Student: How does a binder grip a helical surface where greasy side chains lie among glutamines and charged residues? Covering the greasy ones should help, but burying a polar group without a partner is costly. The target is prefoldin subunit 1 from Chlamydomonas, and the binder is a nanobody, numbered sequentially along its chain.

Target: MASEQEEREKAFLELQDRAQTNVDLLRRVLQSERAATVTKQRMELVMAELKAVPDSAPIYQQIGRAYFLEPKAAVLKDGEETIKAATTEAEVCKKKMETLEKKLAETKKEMQELAKAS

Starting nanobody: QVQLQESGGGLVQAGGSLRLSCAASGSIFFIYFMGWYRQAPGKQREFVAISFGSEPIIAGSVKGRFTISRDNAKNTVYLQMNSLEPEDTAVYYCNVFVQRQRYWGQGTQVTVSA

Here is the predicted structure of the unmutated complex.
Amino acid sequence: MASEQEEREKAFLELQDRAQTNVDLLRRVLQSERAATVTKQRMELVMAELKAVPDSAPIYQQIGRAYFLEPKAAVLKDGEETIKAATTEAEVCKKKMETLEKKLAETKKEMQELAKAS
Amino acid sequence: QVQLQESGGGLVQAGGSLRLSCAASGSIFFIYFMGWYRQAPGKQREFVAISFGSEPIIAGSVKGRFTISRDNAKNTVYLQMNSLEPEDTAVYYCNVFVQRQRYWGQGTQVTVSA
Repeated sequence: MASEQEEREKAFLELQDRAQTNVDLLRRVLQSERAATVTKQRMELVMAELKAVPDSAPIYQQIGRAYFLEPKAAVLKDGEETIKAATTEAEVCKKKMETLEKKLAETKKEMQELAKAS
Repeated sequence: QVQLQESGGGLVQAGGSLRLSCAASGSIFFIYFMGWYRQAPGKQREFVAISFGSEPIIAGSVKGRFTISRDNAKNTVYLQMNSLEPEDTAVYYCNVFVQRQRYWGQGTQVTVSA
């Protein structure tokens, strides 16, 4: 009987730890989703400006401390690949968030059931 | 290092009310889990209530009588205790869980007389 109460309190603490882990991971995934969304939006603006630049104009990219002349077509291709990658990353993050939210809700239900028996 | 300051305990007659407060300081991270445990003399510490998300979790023995709430701007959790009974007599401990570490207050005594 004292052993049953000890086991219930231990189980409750373990569920709380699991819930904390899920909350920490959800926060990190949300941060990744936000970063991917910002990357996508910023690159879309850059691409719109680049498409307006004449094909004859030099385009320099900063790589470290140096500026390199790049063909417009290569810069546009790299930009499109960046947008595609960021879009995919944001979608993956949203699906992970849905899964983690479901896991957190399940853990909360388990904690509620243990609290009922207290 | 998180520090907890509990207050609000005391002596009250059965049927009375008390409100406990616990302010957390020293964390640069958001504290998701804040709650209360209690321990009566000669008994094991038991769960009372915890706040996370929009709905708290409350022990069945105090459901309907105790309410937990929090003020995130102050990192403070509250326990409103109504319809107090002598069996609620215990030392009440604030508990927070942040960055995978548990922190406990020193406890505040609640005594309910008949």

Tutor: It has to match both shape and polarity across two helical stretches of the target, roughly residues 5 to 27 and 104 to 116. All the structures and binding changes here are computed predictions, not measurements. Each mutant is built on the best design so far and compared with it.

Student: What do Phe33→Asp and Ile50→Pro do together? The binder's Phe33, in CDR1, rests on target Ala19, while Ile50, in CDR2, grazes target Phe12 and Gln16.

Tutor: Predicted affinity decreases, and no reliable binding pose emerges. Aspartate may put a charge where a ring was sheltered, and proline may distort the backbone, but their effects cannot be separated.

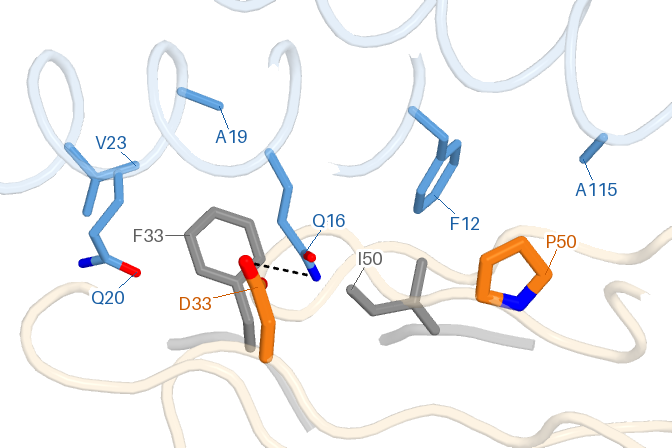
Phe33→Asp and Ile50→Pro near target Phe12, Gln16 and Ala19, with old side chains gray, new ones orange and target residues blue. Each close-up shows one of several predicted models, with close polar atoms joined by dashes; the description keeps to bonds found in a majority of the models.

Student: And Phe97→Tyr, in CDR3? The phenylalanine lies against target Asp17 and Gln20.

Tutor: The modelled interface improves, so Tyr97 is carried forward. It packs against target Gln16 and Asp17 and hydrogen-bonds to Asp17. The added hydroxyl probably suits this polar patch better than a bare ring edge.

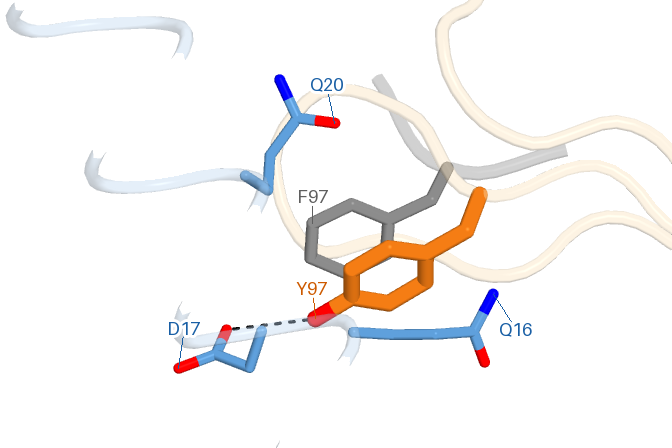
Phe97→Tyr beside target Gln16, Asp17 and Gln20.

Student: What about Tyr32→Arg, Ile50→Phe and Ile58→Val? Tyr32, in CDR1, covers target Val23. Ile50 skims target Phe12 and Gln16, and Ile58, in CDR2, skims target Ala115.

Tutor: The combination is predicted to be severely damaging and leaves no dependable pose. A charge beside the valine or extra bulk at binder position 50 could be responsible.

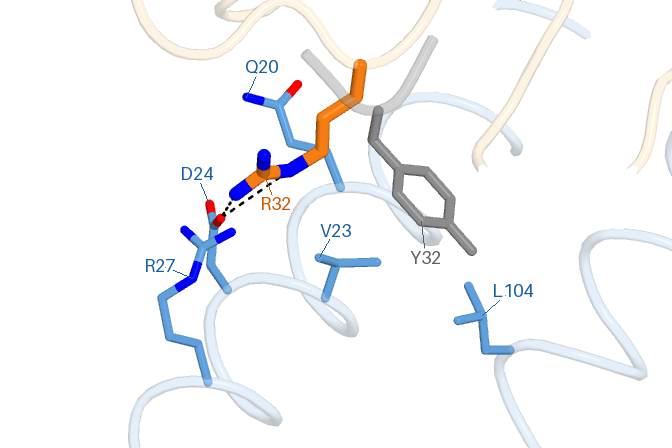
Tyr32→Arg near target Gln20, Val23 and Leu104.

Student: Arg102→Lys keeps a positive charge in CDR3. The arginine leans on target Leu13 and hydrogen-bonds to target Gln16. How does the mutant fare?

Tutor: Predicted affinity decreases sharply, and the binder cannot be placed with confidence. Charge alone is apparently not enough. Lysine's amine may fail to reproduce the hydrogen-bond geometry of arginine's flat end group.

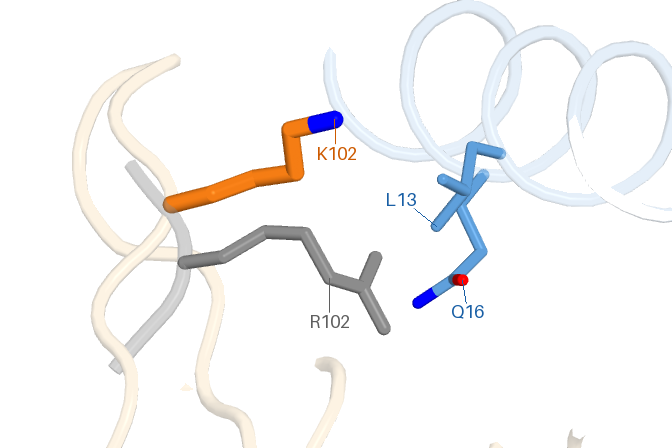
Arg102→Lys beside target Leu13 and Gln16.

Student: Suppose we pair Glu55→Asp with Gln101→Arg. Glu55, in CDR2, packs and forms a salt bridge with target Lys108, while Gln101, in CDR3, has no lasting contact.

Tutor: That is computed to be favorable, and both edits stay. Asp55 keeps the packing and the salt bridge, and Arg101 finds no steady partner. The contacts do not explain the gain, so neither edit can take the credit.

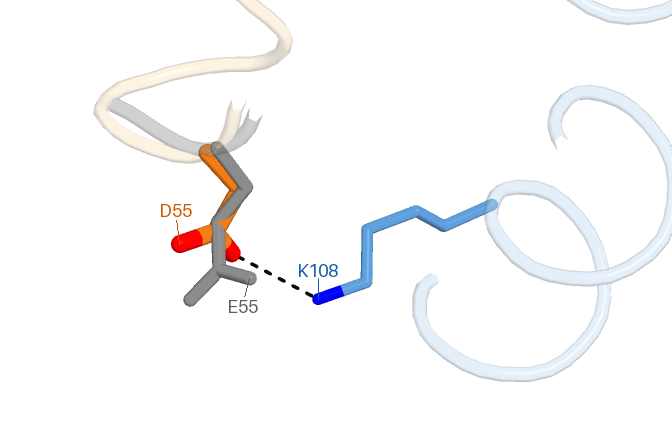
Glu55→Asp beside target Lys108.

Student: What if that aspartate, paired with target Lys108, undergoes Asp55→Asn?

Tutor: The modelled interface deteriorates greatly, with no convincing pose. Asparagine is nearly the same size but neutral, which suggests that the negative charge facing the lysine is what matters.

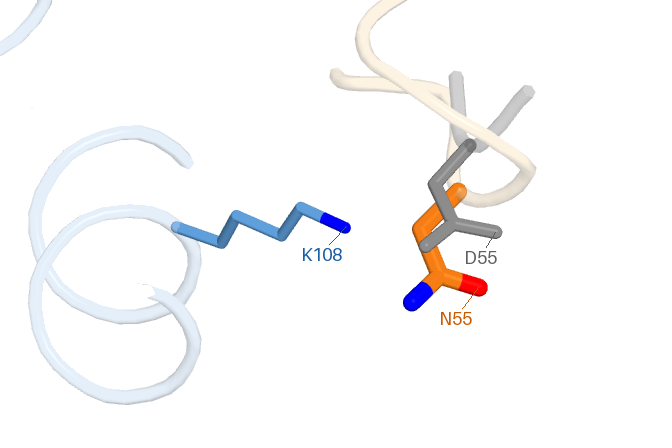
Asp55→Asn beside target Lys108.

Student: Consider Tyr32→Ile, Ala59→Leu and Arg102→Tyr. Tyr32 sits on target Val23, Ala59 in CDR2 touches target Ser118, and Arg102 meets target Leu13 and Gln16.

Tutor: Together they are computed to be highly unfavorable, and no pose is trustworthy. A lost ring, crowding by leucine or a disturbed hydrogen bond could each contribute.

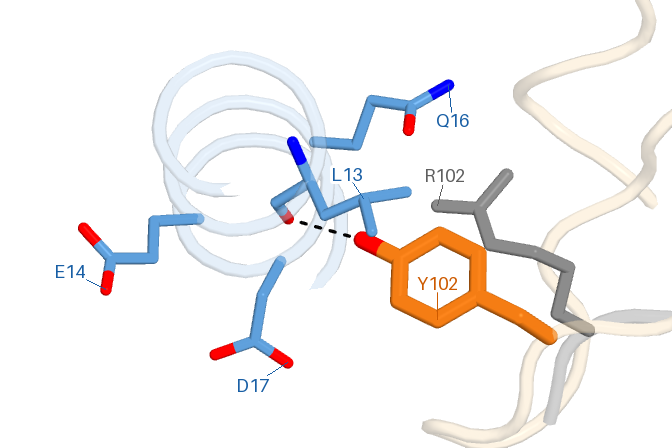
Arg102→Tyr near target Leu13, Gln16 and Asp17.

Student: How about enlarging CDR2 with Phe52→Tyr, Ile58→Trp and Ala59→Phe? Phe52 nestles among target Ala19, Leu104, Lys108 and Met111. Ile58 brushes target Ala115, and Ala59 touches target Ser118.

Tutor: Predicted affinity decreases steeply. Tyr52 keeps most of the packing and hydrogen-bonds to the backbone of target Leu104, Trp58 still only brushes target Ala115, and Phe59 reaches target Phe12 and Ala115. However, binder Gly60 and Ser61 lose their backbone hydrogen bonds to target Ala115 and Ser118, and binder Phe47 leaves Ala115. The added bulk may pry this edge away.

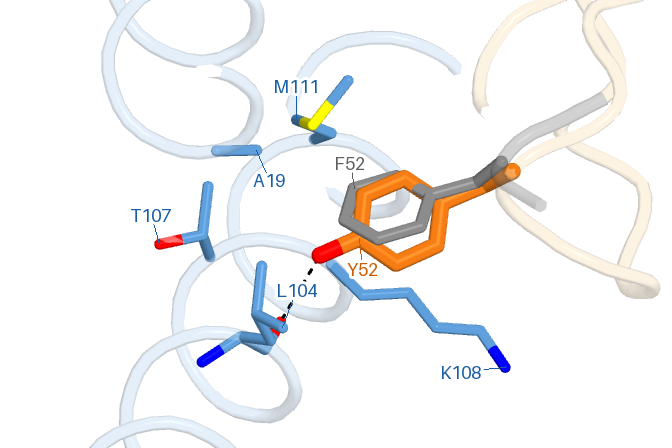
Phe52→Tyr among target Ala19, Leu104, Lys108 and Met111.

Student: What happens with Pro56→Met and Arg102→Pro? Pro56, in CDR2, hardly reaches target Gln112, and Arg102 contacts target Leu13 and Gln16.

Tutor: This mutant is predicted to be damaging. Neither new residue holds a steady contact. Binder Phe30, Tyr32 and Phe33 gain contacts, but binder Phe52 loses target Ala19, Leu104 and Met111. Proline cannot donate the arginine's hydrogen bond, and either edit might reshape its loop.

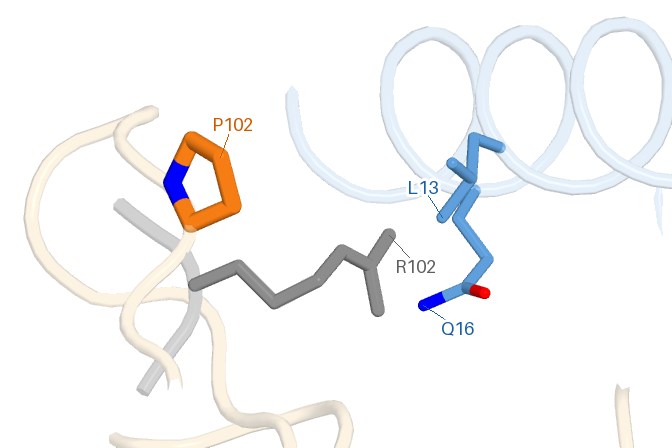
Arg102→Pro near target Leu13 and Gln16.

Student: And Phe33→Trp alone? In the best design so far, Phe33 lies against target Gln16, Ala19 and Gln20.

Tutor: The modelled interface deteriorates. Trp33 packs on target Gln16, Ala19 and Met111 and hydrogen-bonds to Gln20, but binder Phe52 loses Ala19 and Met111. The larger ring seems to gain its contacts at a neighbor's expense.

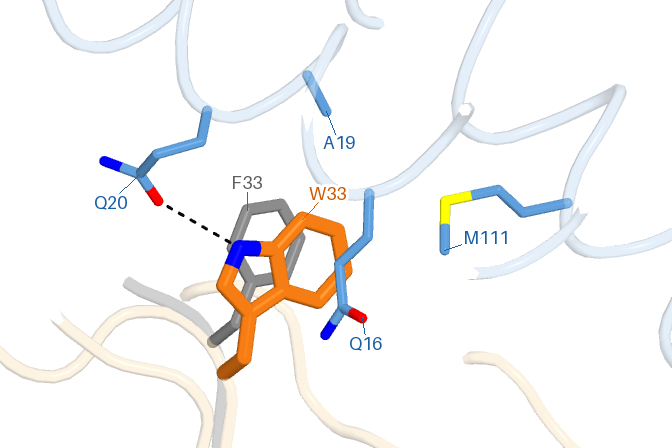
Phe33→Trp among target Gln16, Ala19, Gln20 and Met111.

Student: Take Tyr32→Ala with Arg102→Asn, replacing the ring on target Val23 and the arginine at target Leu13 and Gln16.

Tutor: The pair is computed to be very unfavorable, without a credible pose. Both side chains may be too short to reach their partners, though either edit could dominate.

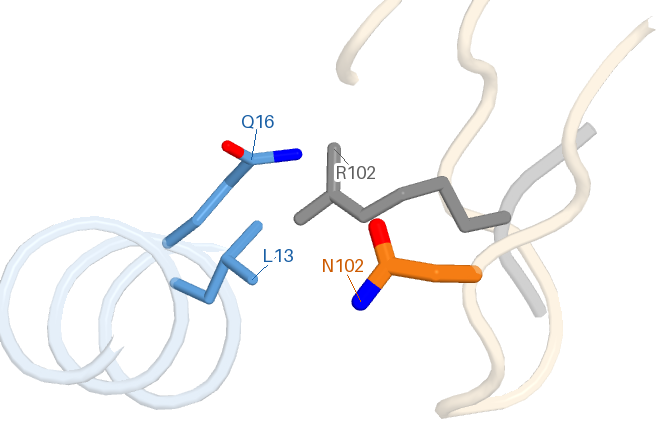
Arg102→Asn near target Leu13 and Gln16.

Student: What of Tyr97→Leu? The tyrosine hydrogen-bonds to target Asp17 and packs against Asp17 and Gln20.

Tutor: It is predicted to be tolerated, with essentially no change, and Tyr97 stays. Leu97 packs on target Gln16 and Gln20. Meanwhile binder Phe30 gains target Arg27, binder Tyr37 gains target Leu13, and binder Ile50 gains target Met111. These contacts may offset the lost hydrogen bond.

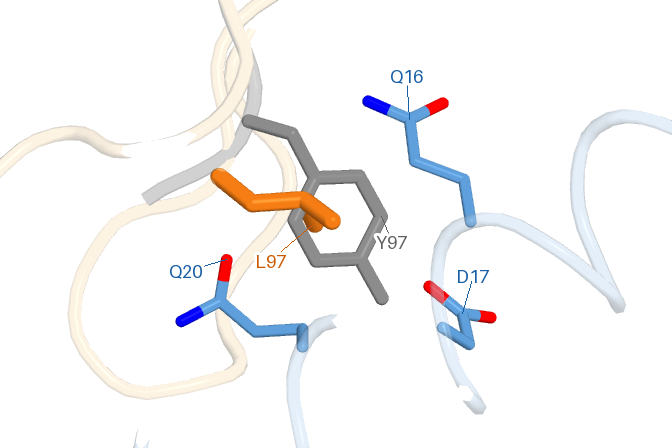
Tyr97→Leu beside target Gln16, Asp17 and Gln20.

Student: How do Phe52→Gly, Asp55→Glu and Ala59→Gln fare? Phe52 spans target Ala19, Leu104, Lys108 and Met111, Asp55 pairs with Lys108, and Ala59 touches target Ser118.

Tutor: Predicted affinity decreases dramatically, and no pose is reliable. Glu55 formed the salt bridge in the starting design, so the missing ring or the larger residue at position 59 is the likelier cause.

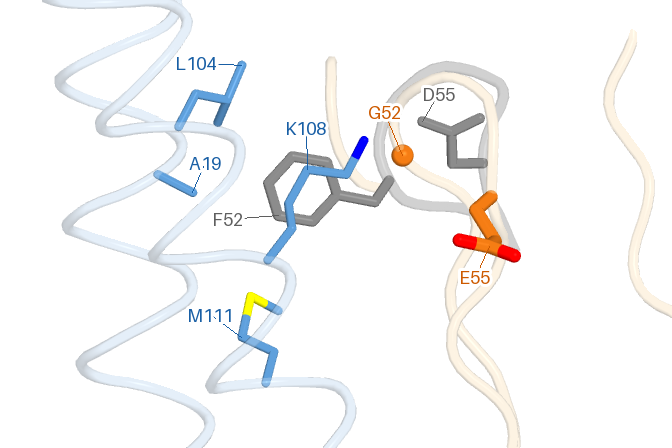
Phe52→Gly and Asp55→Glu near target Ala19, Leu104, Lys108 and Met111.

Student: And Phe52→Ile with Arg102→Gln? Phe52 bridges the target's two helical stretches, and Arg102 engages target Leu13 and Gln16.

Tutor: This is computed to be unfavorable. Ile52 retains target Lys108 and Met111 but misses Ala19 and Leu104. Gln102 keeps the hydrogen bond to target Gln16 without packing on Leu13. Isoleucine may be too short to bridge the helices, although it is not tested alone.

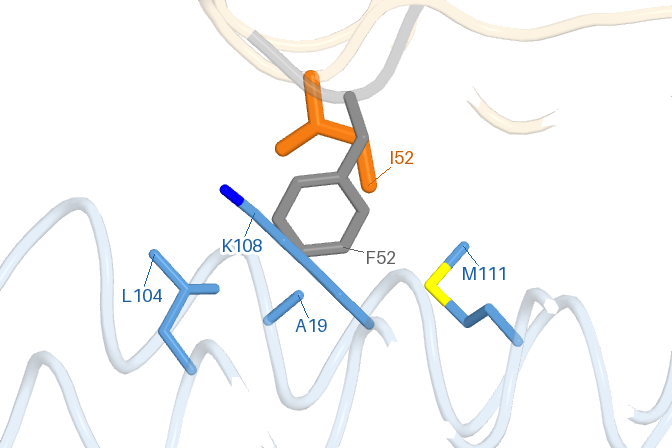
Phe52→Ile among target Ala19, Leu104, Lys108 and Met111.

Student: Phe33→Tyr adds a hydroxyl to the ring that meets target Gln16, Ala19 and Gln20. What follows?

Tutor: The edit is predicted to be strongly damaging, and no confident placement remains. The ring's tip may lack room or a partner for a hydroxyl, though there are no contacts to confirm this.

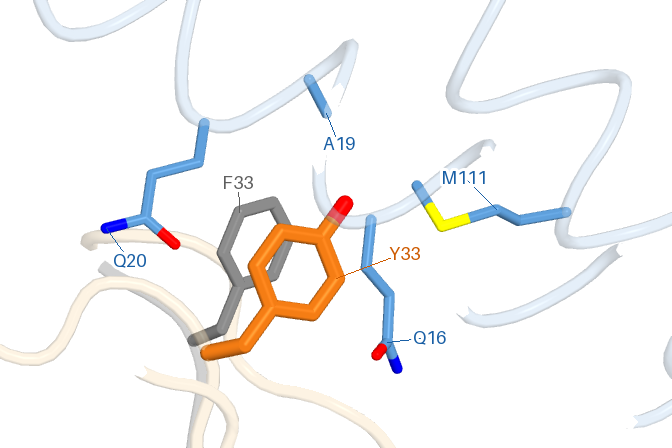
Phe33→Tyr near target Gln16, Ala19, Gln20 and Met111.

Student: What about Phe52→Leu, Ala59→Pro and Arg100→Lys? Phe52 sits between the helices, Ala59 touches target Ser118, and Arg100, in CDR3, grazes target Asp17, Thr21 and Asp24.

Tutor: The modelled interface deteriorates badly, yielding no dependable pose. Leucine may underfill the ring's space, or proline may bend the backbone beside binder Gly60. The lysine's share is unknown.

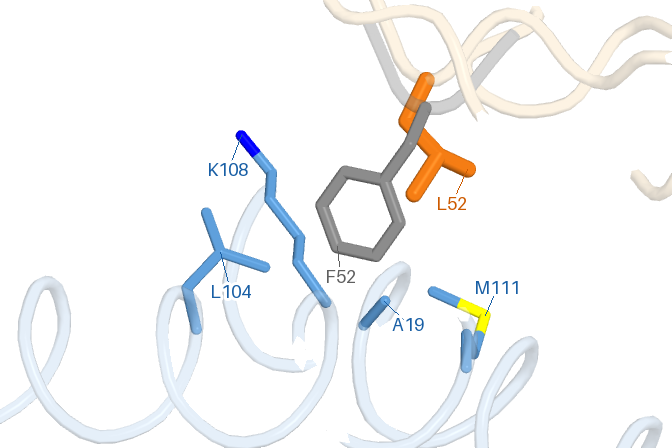
Phe52→Leu near target Ala19, Leu104, Lys108 and Met111.

Student: Suppose we combine Tyr32→Phe, Tyr97→Gly and Arg102→Gln. Tyr32 covers target Val23, Tyr97 packs on target Gln20 and hydrogen-bonds to Asp17, and Arg102 meets target Leu13 and Gln16.

Tutor: Predicted affinity increases, and all three edits are kept. Phe32 touches target Leu104 as well as Val23, Gly97 scarcely reaches target Gln20, and Gln102 hydrogen-bonds to target Gln16 and the backbone of Leu13. Binder Phe30 gains target Val23 and Arg27, and binder Tyr37 gains target Leu13. Binder Phe33 loses target Ala19 and Gln20, and binder Phe47 loses target Ala115. A greasier ring and extra room in CDR3 may let the binder settle differently, but no edit is isolated.

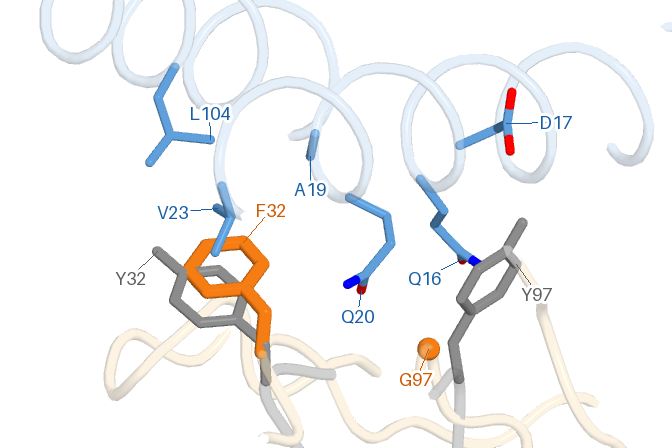
Tyr32→Phe and Tyr97→Gly near target Asp17, Gln20, Val23 and Leu104.

Student: Which design is best overall?

Tutor: That one, with a confidently modelled interface and predicted binding far better than at the start. Relative to the starting nanobody, it carries Tyr32→Phe, Glu55→Asp, Phe97→Gly, Gln101→Arg and Arg102→Gln.

Final nanobody: QVQLQESGGGLVQAGGSLRLSCAASGSIFFIFFMGWYRQAPGKQREFVAISFGSDPIIAGSVKGRFTISRDNAKNTVYLQMNSLEPEDTAVYYCNVGVQRRQYWGQGTQVTVSA

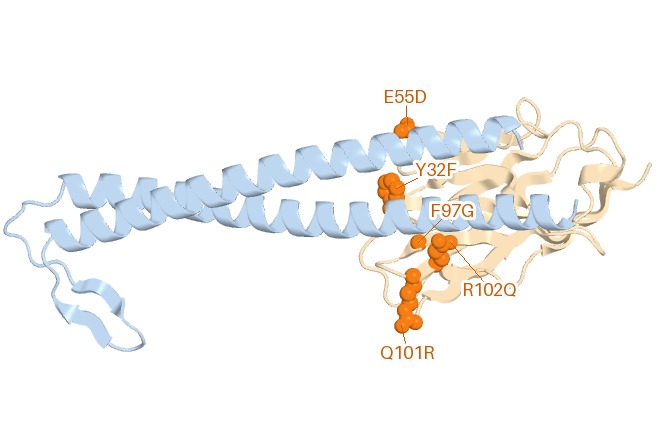
The final complex, with the target pale blue, the binder pale orange and side chains that differ from the start as orange spheres.

Student: So what does this target want from a binder?

Tutor: The predictions favor phenylalanines across its helices: binder Phe52 over target Ala19, Leu104 and Met111, binder Phe32 over target Val23 and Leu104, and binder Phe33 against target Gln16. They also favor an acid at binder position 55 facing target Lys108, and glutamine or arginine at position 102 to hydrogen-bond with target Gln16. Position 97 is more permissive, accepting tyrosine, leucine or, alongside other edits, glycine.

The framework contributes too, though no edit tests it. Binder Tyr37, Phe47 and Trp104 cover target Phe12 and Leu13, binder Arg45 forms a salt bridge with target Glu9, and binder Gly60 and Ser61 bond to the backbone of target Ala115 and Ser118.

The predictions argue against tyrosine or tryptophan at binder position 33, asparagine at 55 and lysine at 102. Every mutant replacing binder Phe52 or Ala59 also fares worse, though always with other edits present. New contacts are worth pursuing when the overall fit survives them.